# Mutating a minibinder against a Mor family protein

The target is a Mor transcription activator family protein from Candidatus Accumulibacter.

Target sequence: MLPRFEDLDPETSNLVESFLPASALEMVRLIGLQAALLLIEHFGGTEVHFIREKETCFPRDFLALAKVIGTEKAAILAREYPEADRMYVPRCLKAMNALRNREIMALADKMIREKSRWKVYIDLARQYGTSTRTIQGILNGKGKRA

Starting binder sequence: MKKEKVTKGDIKEADELIKAAMDYMEEHDADAKAPFSEDELEFLQNTIKLAMDDLYGEDEEEEQ

In silico complex, binder last:
Amino acid sequence: MLPRFEDLDPETSNLVESFLPASALEMVRLIGLQAALLLIEHFGGTEVHFIREKETCFPRDFLALAKVIGTEKAAILAREYPEADRMYVPRCLKAMNALRNREIMALADKMIREKSRWKVYIDLARQYGTSTRTIQGILNGKGKRA
Amino acid sequence: MKKEKVTKGDIKEADELIKAAMDYMEEHDADAKAPFSEDELEFLQNTIKLAMDDLYGEDEEEEQ
């Protein structure tokens, strides 16, 4: 199943949706926020093709989509996008960064109980493939909001 | 004989088949075909079509 983005609190959900472009909000309406965020995370900046070869196989794009969001929600999207059309998935960087930053803040709150602040910065920077300066900025500049 | 409604169990089975097929194709190369048998392909085609048409039945495991 799809555990990522499963239990977003309402405050985080509202924030993320406020940053989503209209096309992504349409995806949220069709398949829900969790599935839309998974779609954006895995396919953002690319197109998904729903061309179906009814004789012997499914398009690789449809199978890849179904693996990420499940067969039922992939079918909903395939219904909404006519054959031969491409579904562009926007990158939604502002929304996705907001999600990442809130996740980092939540992890840091747990980790600071077990290790020094500097070790928390290093561990999170390595986990998220970014710099300790970026982690410090997230935790010190944005962490004042509850 | 022919199923006219899709159940939660059918969706779950389709999910498992697709996951296995995608894992196989990722291991072999970008051009590998999905390793569906004729029966698996027919099952998937019917299940997906019923889901697209919103034709859902009850899951027997949830019925008492």

All structures and mutation effects described here are computed predictions, not measurements.

## Round 1

Q: Binder Leu17, in helix 1, makes no steady contact with the target. What does Leu17 to Ile do?

A: It is predicted to improve binding and becomes the baseline. Ile17 makes no steady contact either, but binder Gln45 now rests against target Thr56, so the effect is probably indirect.

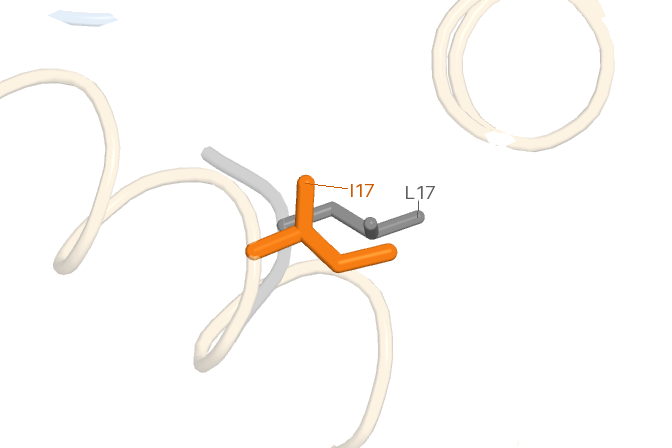
Leu17 to Ile, with the old side chain gray and the new one orange; target residues, blue in close-ups, are too distant to appear here. Only one of the repeated predictions is pictured each time, with dashes for its possible hydrogen bonds; the text goes by what most predictions agree on, which may be fewer bonds.

## Round 2

Q: Binder Ile18 touches target Leu63 and Ala66, Asp23 forms a salt bridge with target Lys67, and Gln45 lies against target Thr56 and Phe58. What follows from Ile18 to Pro, Asp23 to Ser and Gln45 to Leu?

A: Computed binding drops sharply, and the baseline stays. The model cannot place the binder reliably. Proline may disrupt helix 1, but the other mutations also remove polar contacts, so none can be singled out.

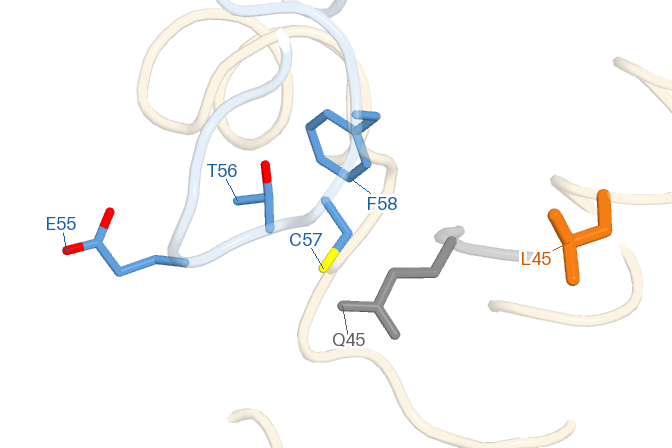
Gln45 to Leu, overlaid on the earlier pose, with target Glu55, Thr56, Cys57 and Phe58.

## Round 3

Q: Binder Asp15 hydrogen-bonds to target Thr71, Ile48 meets target Phe58 and Phe62, and Asp54 touches target Arg79. How do Asp15 to Asn, Ile48 to Val and Asp54 to Glu fare together?

A: The variant is a far poorer predicted binder and is dropped. Its position on the target is uncertain. These conservative mutations may weaken hydrogen bonding and loosen packing at the same time.

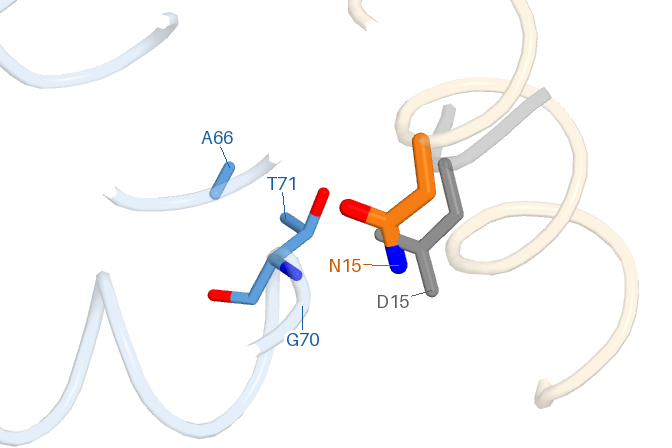
Asp15 to Asn, overlaid on the earlier pose, with target Ala66, Gly70 and Thr71.

## Round 4

Q: Binder Glu26 pairs with target Lys67, Phe36 touches target Leu63, and Leu44 grazes target Phe58. What about Glu26 to Asp, Phe36 to Val and Leu44 to Lys?

A: By the model, this design is much less likely to bind, so the baseline holds. No dependable complex emerges. Two shortened side chains and a charge beside an aromatic ring are all plausible causes.

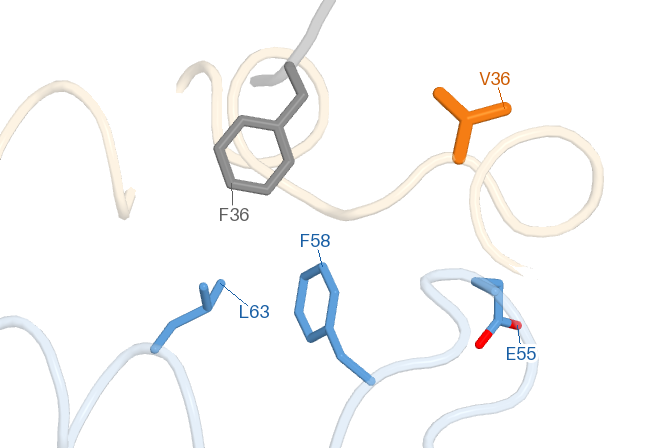
Phe36 to Val, overlaid on the earlier pose, with target Glu55, Phe58 and Leu63.

## Round 5

Q: In binder helix 2, Gln45 touches target Thr56 and Phe58 and hydrogen-bonds to the Thr56 backbone. What does Gln45 to Asp do alone?

A: It is predicted to impair binding severely and is set aside. The binder's placement becomes unclear. Aspartate is shorter and lacks glutamine's hydrogen-bond donor, and in this sequence nothing appears to compensate.

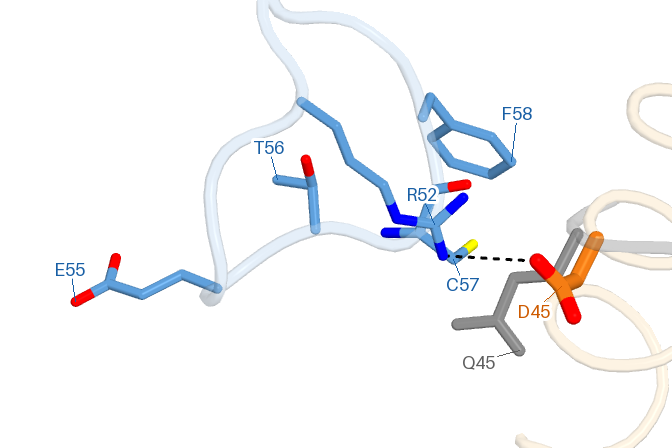
Gln45 to Asp, with target Arg52 and Glu55 through Phe58.

## Round 6

Q: Lys19, in binder helix 1, has no consistent target partner. How does Lys19 to Ser turn out?

A: Computed binding goes far down, and Lys19 stays. No reliable arrangement is found, and the contacts do not explain why. Serine's lower tendency to form helices could contribute.

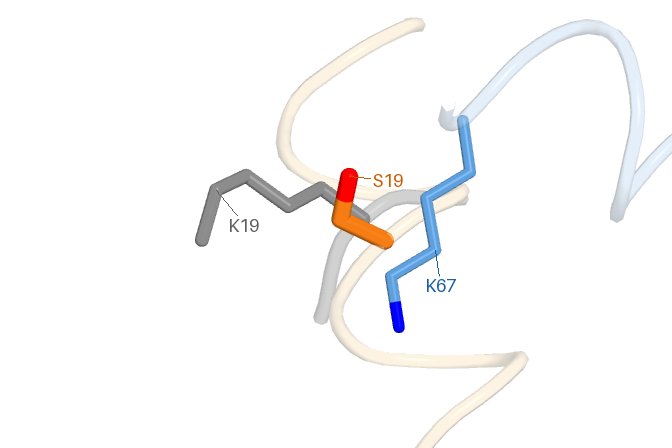
Lys19 to Ser, with target Lys67.

## Round 7

Q: Glu26, late in binder helix 1, forms a salt bridge with target Lys67. What is the effect of Glu26 to Leu?

A: The result is a much poorer predicted binder and is discarded. The complex is poorly defined. Leucine cannot pair with lysine's positive charge, which suggests that the salt bridge matters.

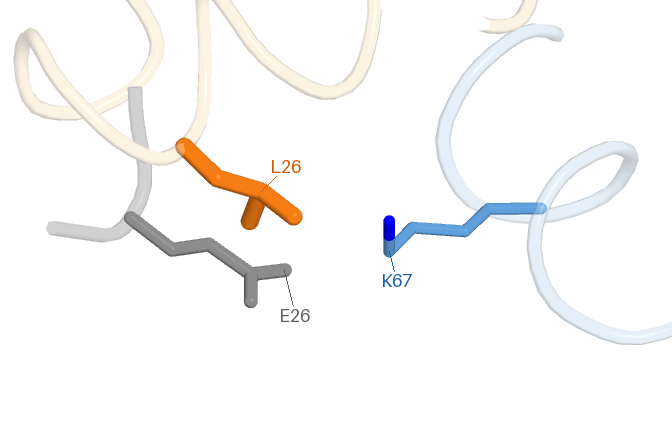
Glu26 to Leu, with target Lys67.

## Round 8

Q: Ile48, in binder helix 2, sits against target Phe58 and Phe62. What happens with Ile48 to Ala?

A: Predicted binding falls steeply, so Ile48 remains. The model finds no convincing fit. Alanine's lone methyl group probably cannot fill the space beside the aromatic rings.

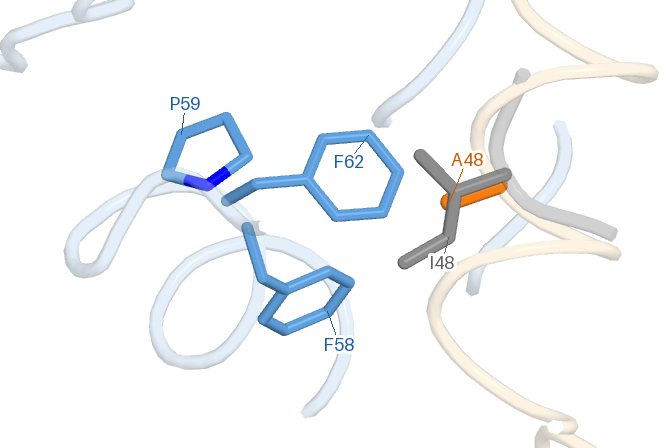
Ile48 to Ala, with target Phe58, Pro59 and Phe62.

## Round 9

Q: Binder Phe36 touches target Leu63, the Ala51 backbone hydrogen-bonds to target Arg79, and Met52 meets target Pro59, Ala75 and Ala78. What comes of Phe36 to Met, Ala51 to Leu and Met52 to Arg?

A: Together they are predicted to impair binding greatly, and none is kept. The new contacts are too uncertain to read. Losing an aromatic ring or bringing charge to a nonpolar patch could be responsible.

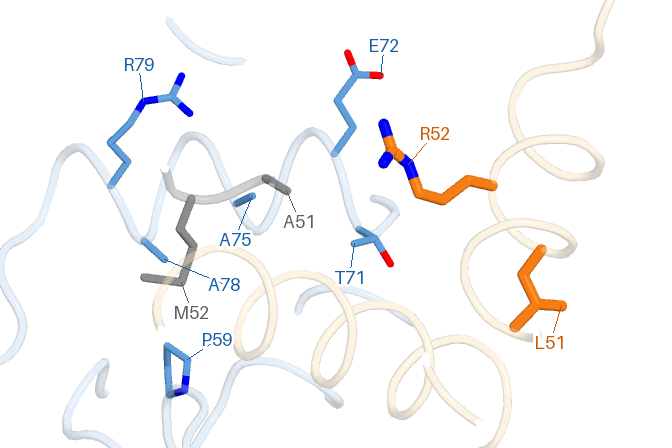
Met52 to Arg and Ala51 to Leu, overlaid on the earlier pose, with target residues including Pro59, Ala75, Ala78 and Arg79.

## Round 10

Q: Binder Ala14 and Tyr56 brush target Thr71 and Glu72 respectively, while Ile48 contacts target Phe58 and Phe62. How do Ala14 to Asn, Ile48 to Asp and Tyr56 to Phe perform?

A: The model makes binding far less likely, and the baseline is unchanged. It settles on no clear complex. Burying aspartate against phenylalanines should be costly, although the other mutations may contribute.

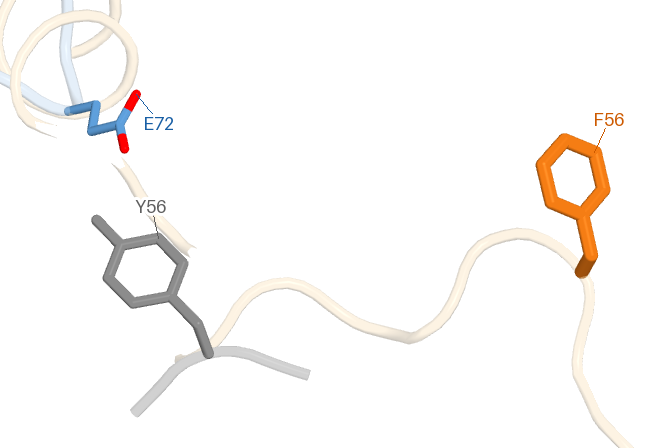
Tyr56 to Phe, overlaid on the earlier pose, with target Glu72.

## Round 11

Q: Met52, late in binder helix 2, lies against target Pro59, Ala75 and Ala78. What does Met52 to Arg do by itself?

A: Computed binding goes down sharply, so Met52 is retained. Arg52 touches only target Ala78. Binder Leu41 and Gln45 lose their packing against target Thr56, although Ala14 gains contact with target Thr71. Arginine probably suits this nonpolar patch poorly and may shift helix 2.

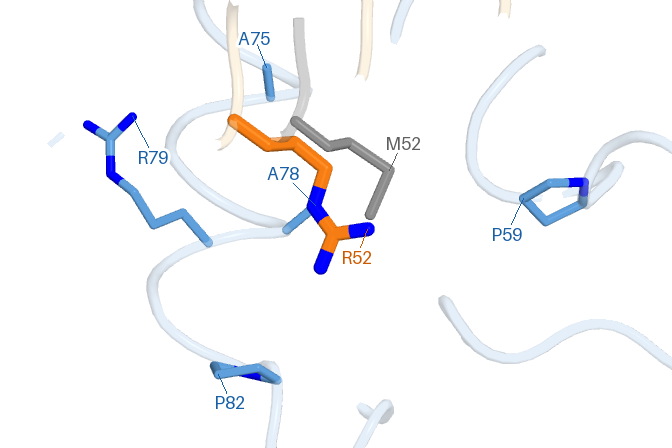
Met52 to Arg, with target Pro59, Ala75, Ala78, Arg79 and Pro82.

## Round 12

Q: Binder Ile48 contacts target Phe58 and Phe62. What results from Ile48 to Leu?

A: This is a far poorer predicted binder and is not carried forward. Its placement is unreliable. Leucine matches isoleucine in size and hydrophobic character, so the shape of the branching seems to matter here.

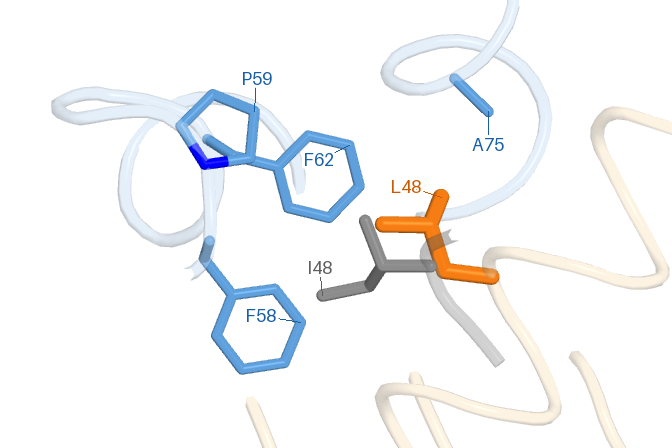
Ile48 to Leu, with target Phe58, Pro59, Phe62 and Ala75.

## Round 13

Q: In binder helix 2, Leu41 touches target Thr56, Gln45 meets target Thr56 and Phe58, and the Ala51 backbone hydrogen-bonds to target Arg79. What follows from Leu41 to Phe, Gln45 to Asp and Ala51 to Ile?

A: Computed binding goes up, and all three mutations enter the baseline. Phe41 spans target Thr56, Cys57 and Phe58, Asp45 forms a salt bridge with target Arg52, and Ile51 rests on target Glu72 and Ala75.

Elsewhere, target Thr71 gains binder Ala14 and Ile18 as neighbors and loses Ile11. Binder Met52 leaves target Pro59, Asp54 leaves target Arg79, and Lys33 approaches the like charge of target Lys54. Since Asp45 alone fares badly in round 5, the added packing may support an arrangement that accommodates it.

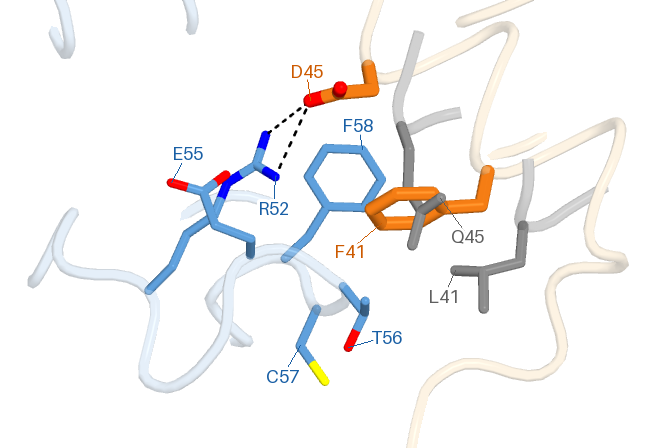
Leu41 to Phe and Gln45 to Asp, with target Arg52 and Glu55 through Phe58.

## Round 14

Q: Binder Phe41 covers target Thr56, Cys57 and Phe58. What does the reversal, Phe41 to Leu, do?

A: Predicted binding is about the same, and the baseline keeps Phe41. Leu41 touches only target Phe58, so the ring's wider reach seems dispensable. This variant differs from that of round 5 only by Ile51, which points to Ile51 as the residue that makes the Asp45 design workable.

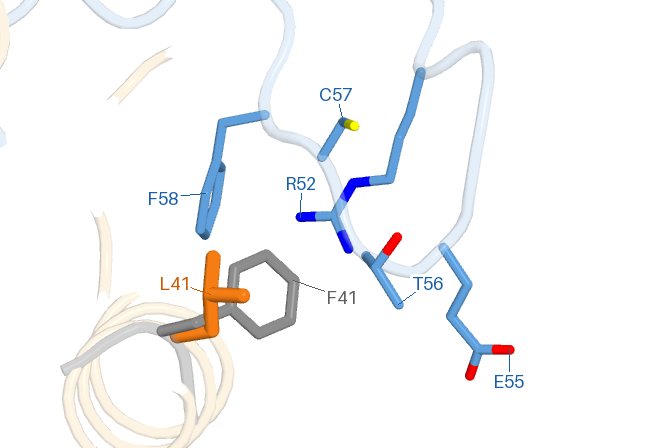
Phe41 to Leu, with target Arg52 and Glu55 through Phe58.

## Round 15

Q: Binder Ile11 touches target Glu72, Asp23 pairs with target Lys67, and Met52 contacts target Ala75, Ala78 and Arg79. How do Ile11 to Leu, Asp23 to His and Met52 to Tyr fare?

A: They are predicted to impair binding heavily, and the baseline stands. No trustworthy complex is obtained. A lost salt bridge or crowding by tyrosine could explain this, but the effects cannot be separated.

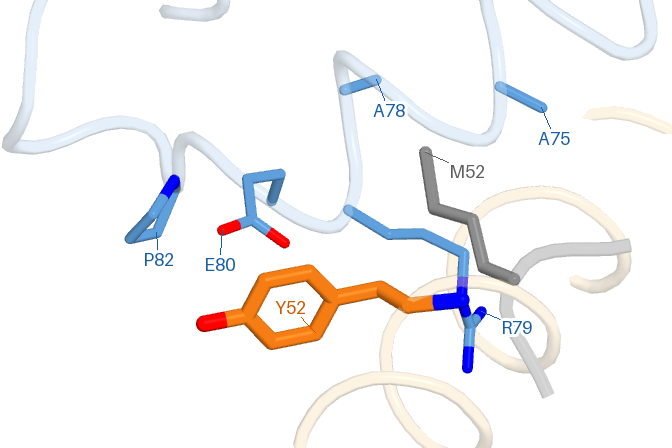
Met52 to Tyr, with target Ala75, Ala78, Arg79, Glu80 and Pro82.

## Round 16

Q: Ala30, in the loop between the binder's helices, has no steady target contact in the baseline. What about Ala30 to Gly?

A: Computed binding hardly moves, and Ala30 stays. The Gly30 backbone hydrogen-bonds to target Arg60, but greater loop flexibility may offset any gain.

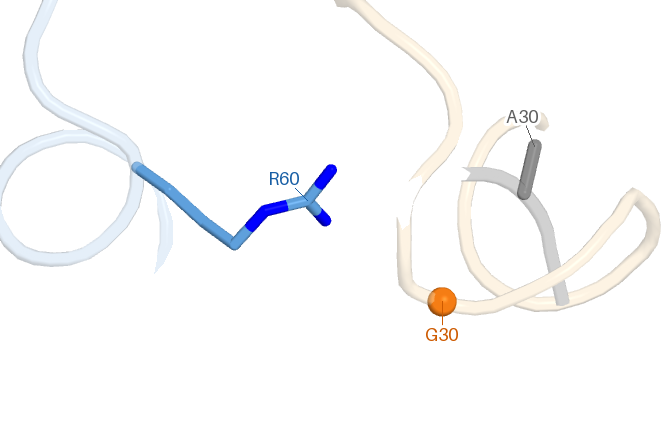
Ala30 to Gly, with the old binder overlaid on the new pose beside target Arg60.

## Round 17

Q: From that same loop, binder Phe36 reaches target Phe58 and Leu63. What is the effect of Phe36 to Met?

A: The design is much less likely to bind, by the model, so Phe36 remains. Met36 holds no steady target contact. A rigid aromatic ring probably fills this hydrophobic site better than a flexible chain.

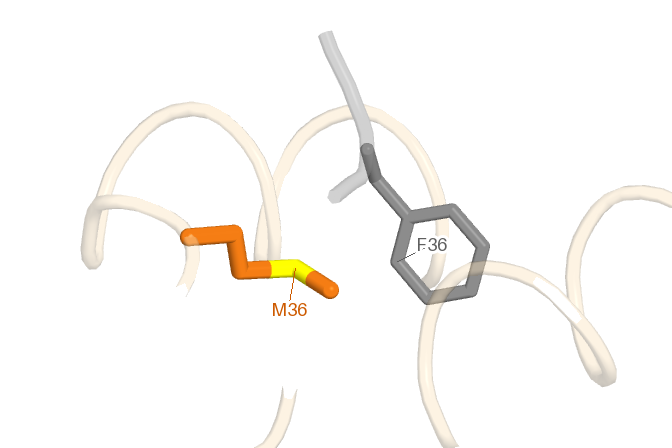
Phe36 to Met, with the old binder overlaid on the new pose and no target residue near enough to draw.

## The resulting design

The best design comes from round 13 and is a far better predicted binder than the start, with a confidently modelled interface. It carries Leu17 to Ile, Leu41 to Phe, Gln45 to Asp and Ala51 to Ile.

Final binder sequence: MKKEKVTKGDIKEADEIIKAAMDYMEEHDADAKAPFSEDEFEFLDNTIKLIMDDLYGEDEEEEQ

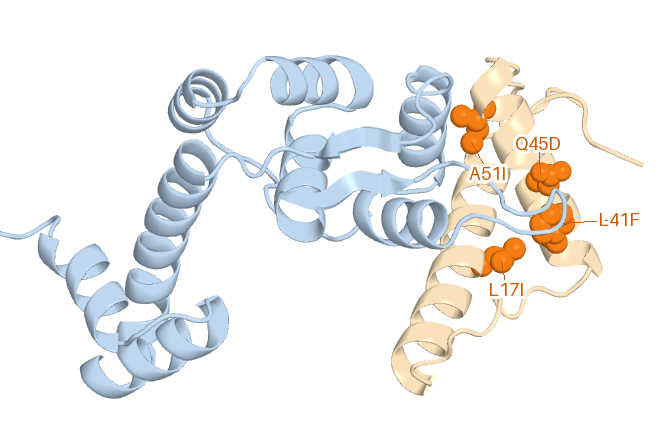
The final complex, with the target pale blue, the binder pale orange and side chains that differ from the start as orange spheres.

## What the predictions favor

The predictions favor closely fitted hydrophobic side chains on the binder: an aromatic Phe36 against target Phe58 and Leu63, a beta-branched Ile48 against target Phe58 and Phe62, and an uncharged Met52 over target Ala75 and Ala78. Binder Ile18 and Met22 also cover target Leu63, though neither is tested alone. Position 41 accepts Phe or Leu.

Around this core, they favor acidic binder residues: Glu26 and Asp23 beside target Lys67, and Asp15 at target Thr71, with the clearest evidence for Glu26. Binder Asp45 can pair with target Arg52, but is favored only in designs that also carry Ile51.

In the binder, the predictions argue against Ala or Leu at 48, Met at 36, Arg at 52 and Leu at 26. Positions without steady contacts matter too, with Ile preferred to Leu at 17 and Lys to Ser at 19.